Scientist: The target is a bacterial AsnC family transcriptional regulator, with this sequence: MYKDLQLKIIERLRHDGRASLREIAQELDTSATTVSKHVERLEEQGILRGFKPILDYSKLGFPITIVTQIKAKGNLIPKIVETLKQDDCLTHVYEITGEFDILAIGKFRDQESMNREIKRLLGHPAIEETNTSVVLSIVKEDAEIRLQ

The starting design is a 70-residue minibinder: GRLEKLSPRLRKLLRNMLRMRKLEPGWSFNVVRKSGEVLSYKTADQVKEWVEKNPEDVEDLFISNHLKKQ

The two are predicted to dock like this:
């Protein structure tokens, strides 16, 4: 369970990751030293994993999004997971239950690059089957949920 | 305008599907009928033609590729 102040610091940083510790301290009626100690603790606990810009990949020239499910051979899932960790076309990779073993989300510049990646995946010796859908509409792509 | 009978959501999906015209073999362009039946075509234009003739019978649209090793 997070302390109330730690939660407020998290919420402020979620709103603006560029907020200074002094700015946060002023808003929460506390010292910059106190905020700094809480941020340090959040980092040590692995709750705060870092800061990255939030990007619109379509505006960056990657307008194609796919969702692909992958069925792997028997006990080869650890091998394919390792390969997929290194795959720069994929923004998310999950081990799942059911008929398929892995669900991944990919972003591409064009149809050619998308098709090349799908062919490359099926060519992997650990992969038996792929089932891919093109995302026709991105309704929400936030990394945030309600914390309370 | 037979497409005007589609909901705004379905018109958006069809428009975006048409941006993906004529994919390589293995891709299908699909219409889900109100009955639940899925009609699969090789091109977005084939979907457009069907939807234009049957706009009130469209439940959903999607593009898929399902590949298995032999």
């Amino acid at each position: 369970m997070y302390k109330d102040l730690q939660l407020k610091i998290i919420e402020r940083l979620r709103h603006d990751g560029r907020a200074s510790l002094r700015e946060i301290a002023q808003e929460l009626d506390t010292s910059a030293t106190t905020v700094s100690k809480h941020v340090e603790r959040l980092e040590e606990q692995g709750i705060l994993r870092g800061f990255k810009p939030i990007l619109d990949y379509s505006k960056l020239g990657f307008p194609i999004t796919i969702v692909t499910q992958i069925k792997a051979k028997g006990n080869l899932i650890p091998k394919i997971v390792e390969t997929l960790k290194q795959d720069d076309c994929l923004t998310h990779v999950y081990e799942i239950t059911g008929e398929f073993d892995i669900l991944a989300i990919g972003k591409f510049r064009d149809q050619e690059s998308m098709n090349r990646e799908i062919k490359r995946l099926l060519g992997h010796p650990a992969i038996e089957e792929t089932n891919t859908s093109v995302v026709l509409s991105i309704v929400k792509e936030d990394a945030e949920i309600r914390l309370q | 305008g037979r497409l005007e009978k589609l909901s705004p959501r379905l018109r958006k999906l069809l428009r975006n599907m048409l941006r993906m015209r004529k994919l390589e073999p293995g891709w299908s362009f699909n219409v889900v009928r109100k009955s639940g039946e899925v009609l699969s075509y090789k091109t977005a234009d084939q979907v457009k033609e069907w939807v234009e003739k049957n706009p009130e019978d469209v439940e959903d649209l999607f593009i898929s590729n399902h590949l298995k090793k032999q």

Where do they meet?

Colleague: The structures and binding effects here are all model predictions, not experimental findings. The binder's third strand pairs with the target's strand running from Glu128 to Val134. Beside it, binder Trp27 lies against target Met114, Ile118, Thr132 and Val134. The binder's first helix covers the target's Leu136 and Ser137, and the following loop reaches the target's Gln111 and Asn115.

Scientist: Could mutating the binder's lysine 22 to leucine and serine 64 to glutamate weaken the interaction?

Colleague: Unlikely; it is predicted to strengthen it, so this design becomes the baseline. Both old side chains only graze the target. Now Leu22, in the loop, rests against the target's Gln111, and Glu64, on the pairing strand, hydrogen-bonds to the target's Asn131. Binder Glu24 also trades a salt bridge with target Lys119 for a hydrogen bond to Asn115. Either mutation could be responsible.

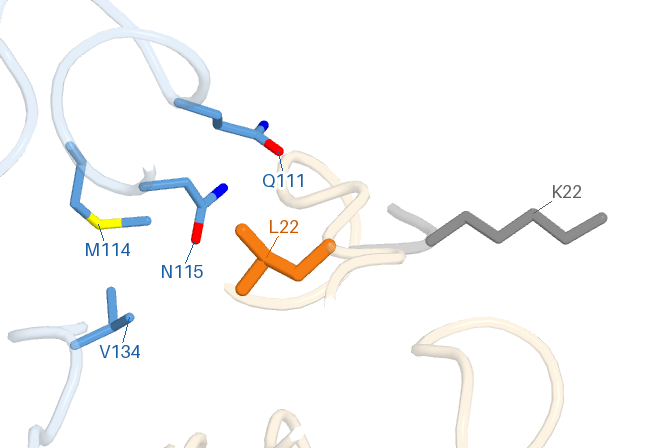
Lysine 22 to leucine near target Gln111, Met114, Asn115 and Val134, with the old binder overlaid on the new pose, the old side chain gray, the new orange and target residues blue. These views use one predicted model apiece and draw its polar contacts as dashes; a bond that most other predictions lack is treated as absent in the text.

Scientist: Does changing lysine 12 to histidine, leucine 13 to tyrosine and asparagine 65 to isoleucine reduce affinity?

Colleague: Yes, predicted affinity falls, and the baseline stays. In the first helix, His12 touches the target's Ser137 but lacks lysine's hydrogen bond to it. Tyr13 and Ile65 add contact with target Ser137 and Thr132, respectively, yet binder Trp27 loses its hold on target Asn115 and Ile118. The added contact may not make up for those losses.

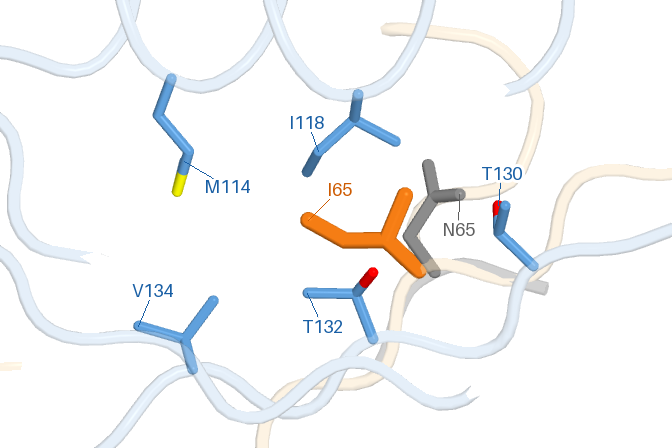
Asparagine 65 to isoleucine among target Met114, Ile118, Thr130, Thr132 and Val134.

Scientist: Suppose I say methionine 17 to isoleucine would impair recognition. True?

Colleague: True, recognition is predicted to suffer, so it is dropped. Met17 reaches from the first helix to the target's Leu136, whereas Ile17 makes no lasting contact. Both are hydrophobic, but the shorter, branched isoleucine probably cannot span the gap.

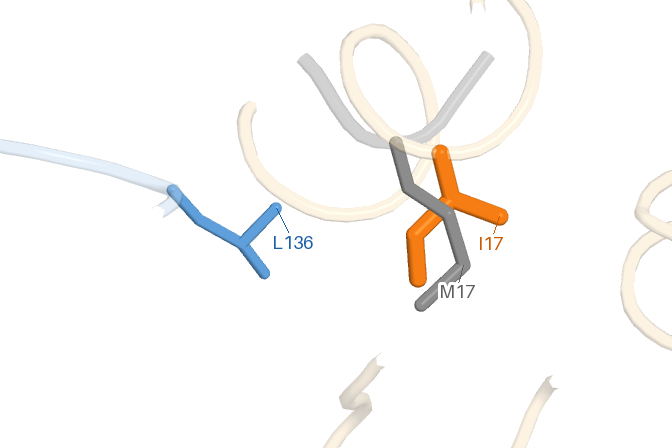
Methionine 17 to isoleucine beside target Leu136.

Scientist: How would you categorise leucine 13 to isoleucine with leucine 22 to alanine?

Colleague: Affinity-reducing in the predictions, so neither is kept. Ile13 still meets the target's Leu136, but the binder's Asn16 loses its hydrogen bond to that residue's backbone, and Met17 loses contact too. Ala22 seems too small to reach the target's Gln111. With helix and loop both affected, the cost cannot be assigned to one mutation.

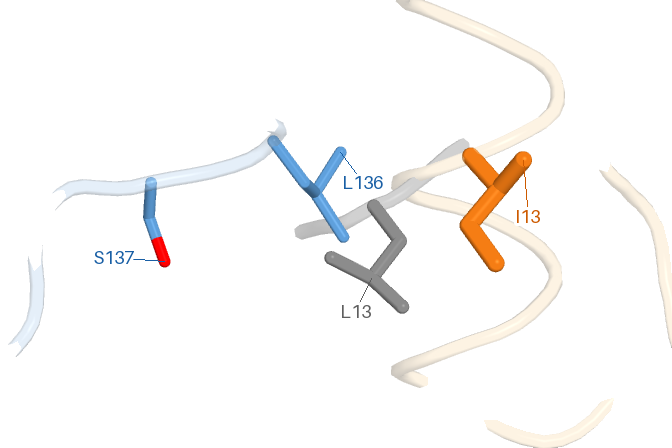
Leucine 13 to isoleucine beside target Leu136 and Ser137.

Scientist: How does asparagine 65 to glutamine change affinity?

Colleague: It probably raises it, and this becomes the baseline. Both residues pair with the target's Thr132 through the backbone. Binder Trp27 regains contact with Thr132, while His66 leaves the target's Glu129. The longer amide may let the tryptophan settle better, though the contacts do not fully explain the gain.

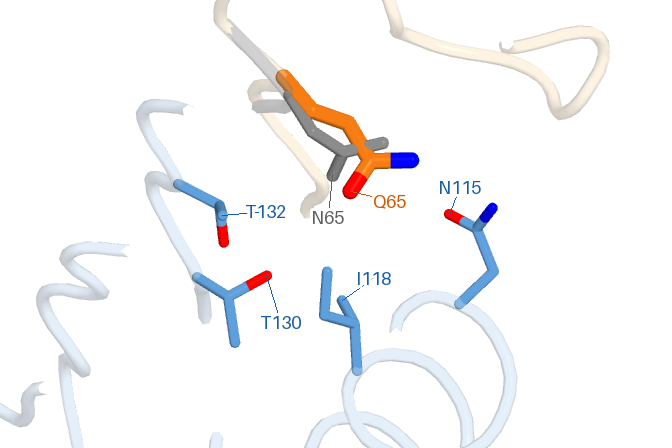
Asparagine 65 to glutamine near target Asn115, Ile118, Thr130 and Thr132.

Scientist: A design with leucine 61 to valine, isoleucine 63 to tyrosine and lysine 68 to tyrosine binds about as well as the baseline. True or false?

Colleague: False; it is predicted to bind far worse and is set aside. All three lie on the pairing strand. Tyr63 still touches the target's Val134, but loses isoleucine's backbone hydrogen bond there and its contact with Leu136. Val61 no longer brushes Leu136, and binder Asn16 and Met17 also let go of it. Tyr68 lies against target Glu129, as lysine does. The bulky ring at 63 is a plausible cause, but it is not isolated.

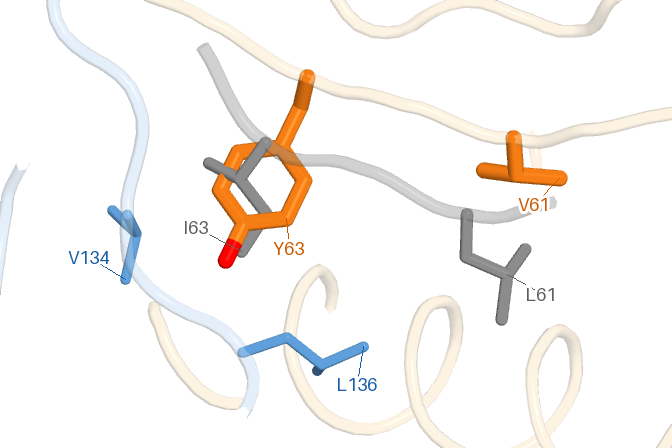
Isoleucine 63 to tyrosine and leucine 61 to valine beside target Val134 and Leu136.

Scientist: Could isoleucine 63 to leucine weaken the interaction?

Colleague: Yes, it likely does, so Ile63 stays. Leucine preserves the backbone pairing and side-chain contact with the target's Val134, but misses Leu136. Isoleucine's branch close to the backbone suits strands and apparently lets it touch both hydrophobic residues.

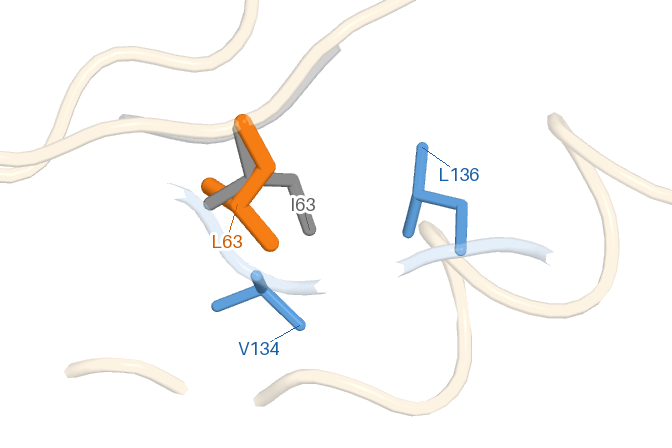
Isoleucine 63 to leucine beside target Val134 and Leu136.

Scientist: Does combining tryptophan 27 to histidine, glutamate 64 to histidine and leucine 67 to threonine reduce affinity?

Colleague: Yes, predicted binding is far worse, and the baseline stands. No reliable bound arrangement emerges, so the new contacts are unknown. In the baseline, Trp27 spreads from the first strand across the target's Met114, Ile118 and Val134, and Leu67 covers the target's Leu122. Smaller, more polar replacements would plausibly leave that hydrophobic surface poorly covered, although His64 may contribute too.

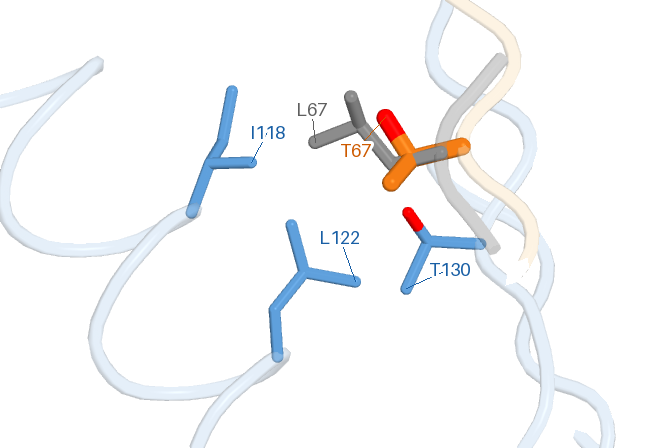
Leucine 67 to threonine near target Ile118, Leu122 and Thr130.

Scientist: Lysine 12 to arginine, leucine 13 to isoleucine and glutamate 64 to alanine would impair recognition. Is that true?

Colleague: True, the predicted impairment is large, and none carries forward. Again the binder cannot be placed with confidence. Baseline Lys12 hydrogen-bonds to the target's Ser137 and Leu13 meets its Leu136, while Glu64 sits lightly against the target strand. Ile13 also appears in an earlier weaker design, but never alone, so the cause stays open.

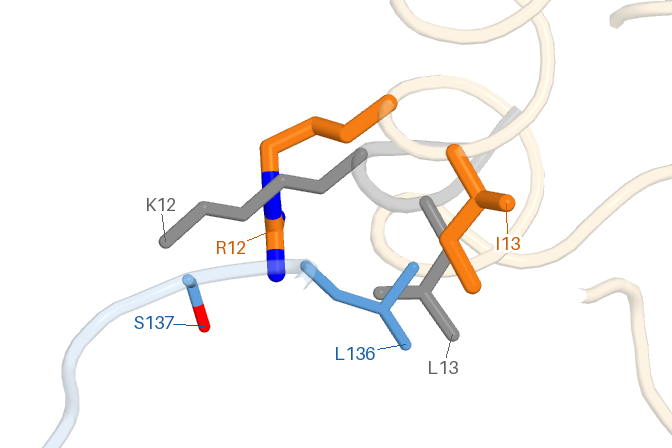
Leucine 13 to isoleucine and lysine 12 to arginine near target Leu136 and Ser137.

Scientist: Which category fits methionine 20 to tyrosine, proline 25 to glutamate and lysine 68 to arginine?

Colleague: Affinity-enhancing, as modelled, making this the baseline. In the loop, Tyr20 keeps methionine's contacts with the target's Gln111 and Val134, and its broad ring also reaches the target's Ile64. Arg68 adds a salt bridge to the target's Glu129, which lysine only leans against. Position 25 has no stable target contact either way. The ring and the charge pair are both reasonable explanations.

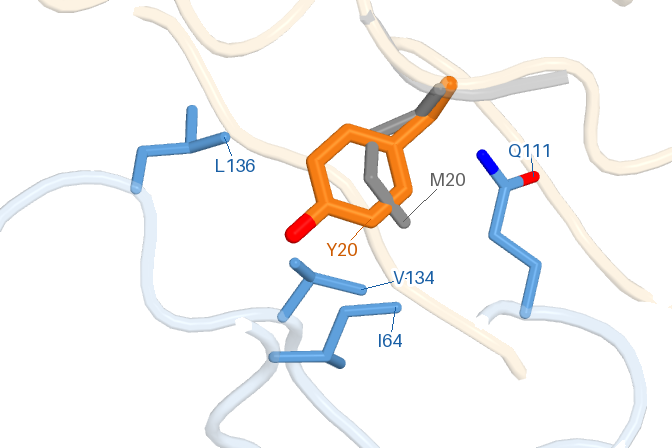
Methionine 20 to tyrosine among target Ile64, Gln111, Val134 and Leu136.

Scientist: What does glutamate 4 to glycine do to affinity?

Colleague: It probably leaves it unchanged, so the baseline stays. Neither residue engages the target from this loop. Binder Lys12 and Glu64 lose their hydrogen bonds to target Ser137 and Asn131, which suggests those bonds add little on their own.

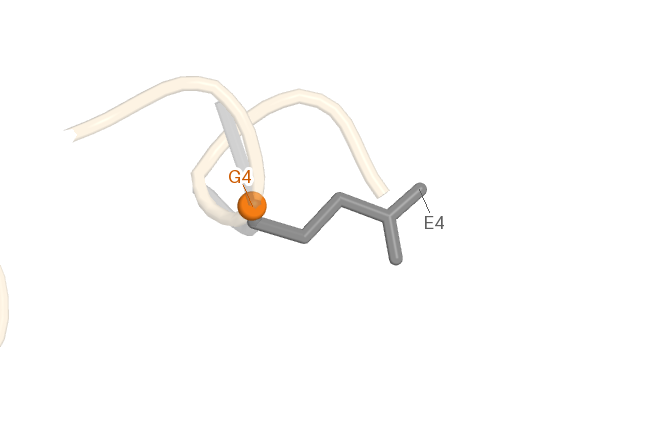
Glutamate 4 to glycine, with no target residue close enough to draw.

Scientist: Glycine 1 to serine, arginine 19 to lysine and glutamate 59 to glutamine together match the baseline. True or false?

Colleague: True, predicted binding is about equal, and they are not adopted. Positions 1 and 59 make no sustained target contact. Position 19, in the first helix, hydrogen-bonds to the target's Gln111 through its own backbone, which lysine does just as well.

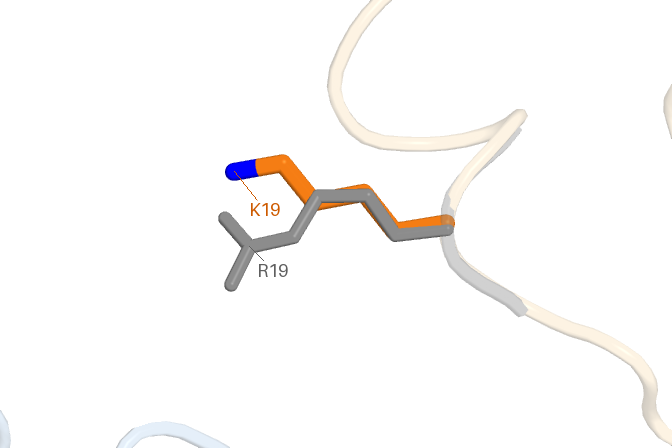
Arginine 19 to lysine, with no target residue near enough to show.

Scientist: Could arginine 19 to lysine alone weaken the interaction?

Colleague: Unlikely; it is expected to stay similar, so Arg19 remains. The backbone bond to the target's Gln111 persists, and either long, positive side chain seems acceptable.

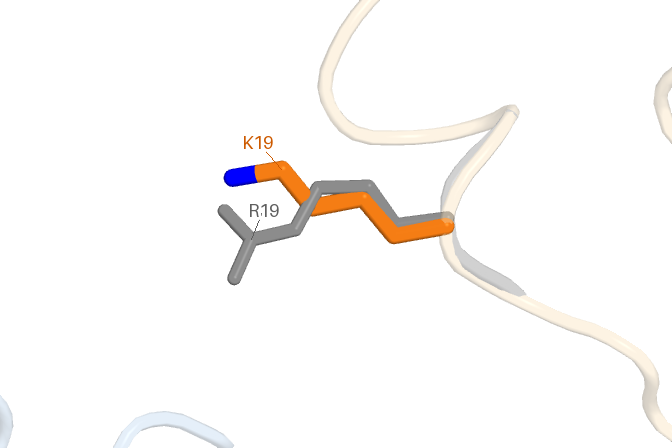
Arginine 19 to lysine as a single mutation, with no target residue in drawing range.

Scientist: Does methionine 17 to glutamate with arginine 19 to tyrosine lower affinity?

Colleague: Yes, the predicted drop is large, and both are discarded. Glu17 loses the target's Leu136, a poor partner for a charged group. Tyr19 only skims Leu136 and lacks the backbone bond to target Gln111. Binder Lys12 and Asn16 lose their hydrogen bonds, and Tyr20 leaves target Ile64. This fits the earlier cost of replacing Met17, though Tyr19 may share the blame.

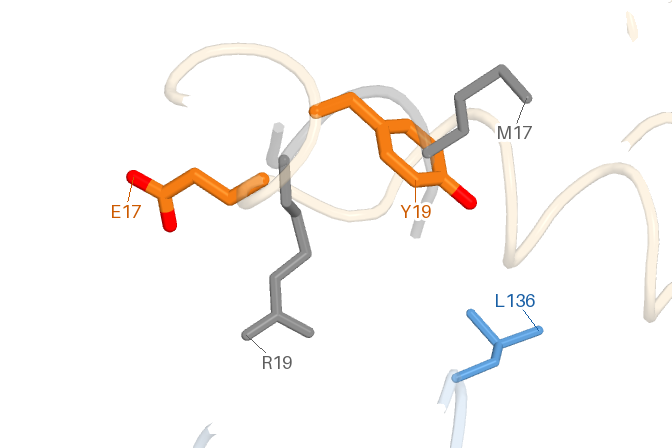
Arginine 19 to tyrosine and methionine 17 to glutamate near target Leu136, with the old binder overlaid on the new pose.

Scientist: Would it be true to say glutamate 56 to aspartate impairs recognition?

Colleague: Not true; predicted recognition holds steady, and the baseline is retained. The mutation shortens a loop side chain while preserving its charge, and neither version makes regular contact with the target.

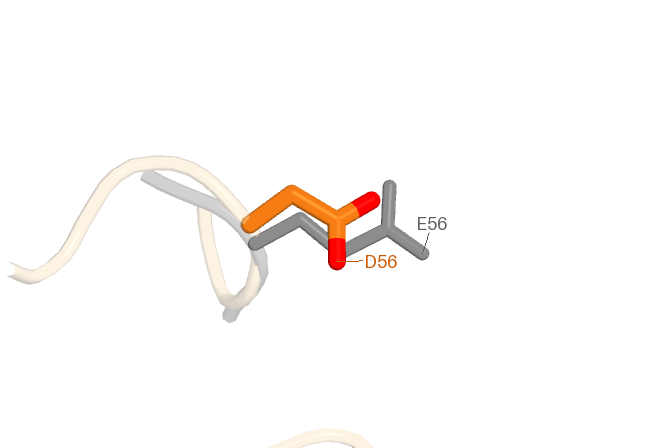
Glutamate 56 to aspartate, with no target residue close enough to draw.

Scientist: How do you classify glutamate 64 to asparagine with lysine 69 to tryptophan?

Colleague: Affinity-reducing by prediction, so the baseline holds. Asn64 hydrogen-bonds to the target's Asn131, as glutamate does, and also to Ser133 and the Thr132 backbone. Trp69, just past the pairing strand, keeps the backbone bond to target Glu128 and lies against Lys73 and Leu122. However, it loses lysine's hydrogen bonds to the backbone of target Leu122, His124 and Ile127. Lysine's ammonium group suits the carbonyls at a helix end, and losing that cap may outweigh the new contacts.

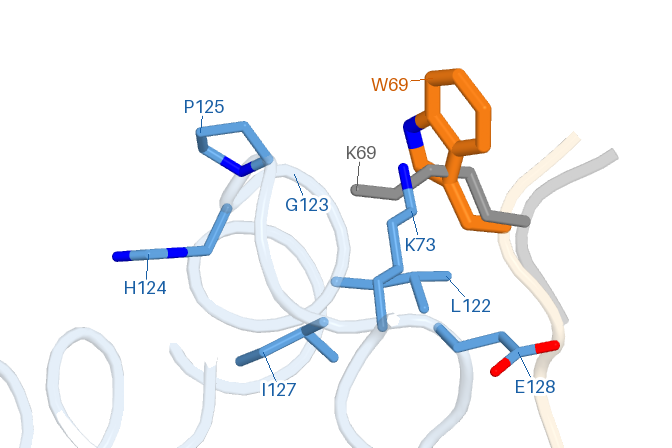
Lysine 69 to tryptophan among target Lys73, Leu122, Gly123, His124, Pro125, Ile127 and Glu128.

Scientist: Which design comes out best overall?

Colleague: The one carrying Tyr20, Leu22, Glu25, Glu64, Gln65 and Arg68. It is predicted to bind far better than the start, with a confidently modelled interface. Its sequence is: GRLEKLSPRLRKLLRNMLRYRLLEEGWSFNVVRKSGEVLSYKTADQVKEWVEKNPEDVEDLFIEQHLRKQ

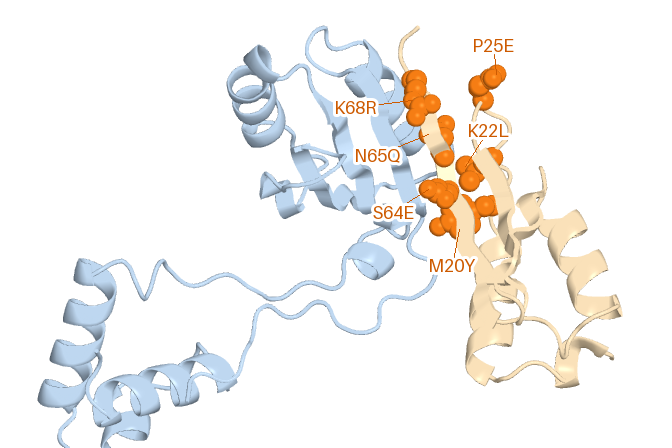
The final complex, with the target pale blue, the binder pale orange and side chains that differ from the start as orange spheres.

Scientist: So what does this target want from a binder?

Colleague: The predictions favor a strand that pairs through binder positions 63, 65, 67 and 69, flanked by well-fitted hydrophobic side chains. Single mutations support Met17 for reaching the target's Leu136, Ile63 for touching both Val134 and Leu136, and glutamine over asparagine at 65.

With less certainty, since they change only in groups, they favor large nonpolar binder residues at Leu13, Trp27 and Leu67, a ring at Tyr20, and Leu22 against the target's Gln111. On the polar side, they favor binder Glu64 by target Asn131, Arg68 opposite target Glu129, and Lys69 capping the target helix.

They disfavor shortening or charging position 17, reshaping 63, putting small polar residues over the hydrophobic patch, and trading the lysine cap for bulk. Conservative or small substitutions away from the interface make little predicted difference.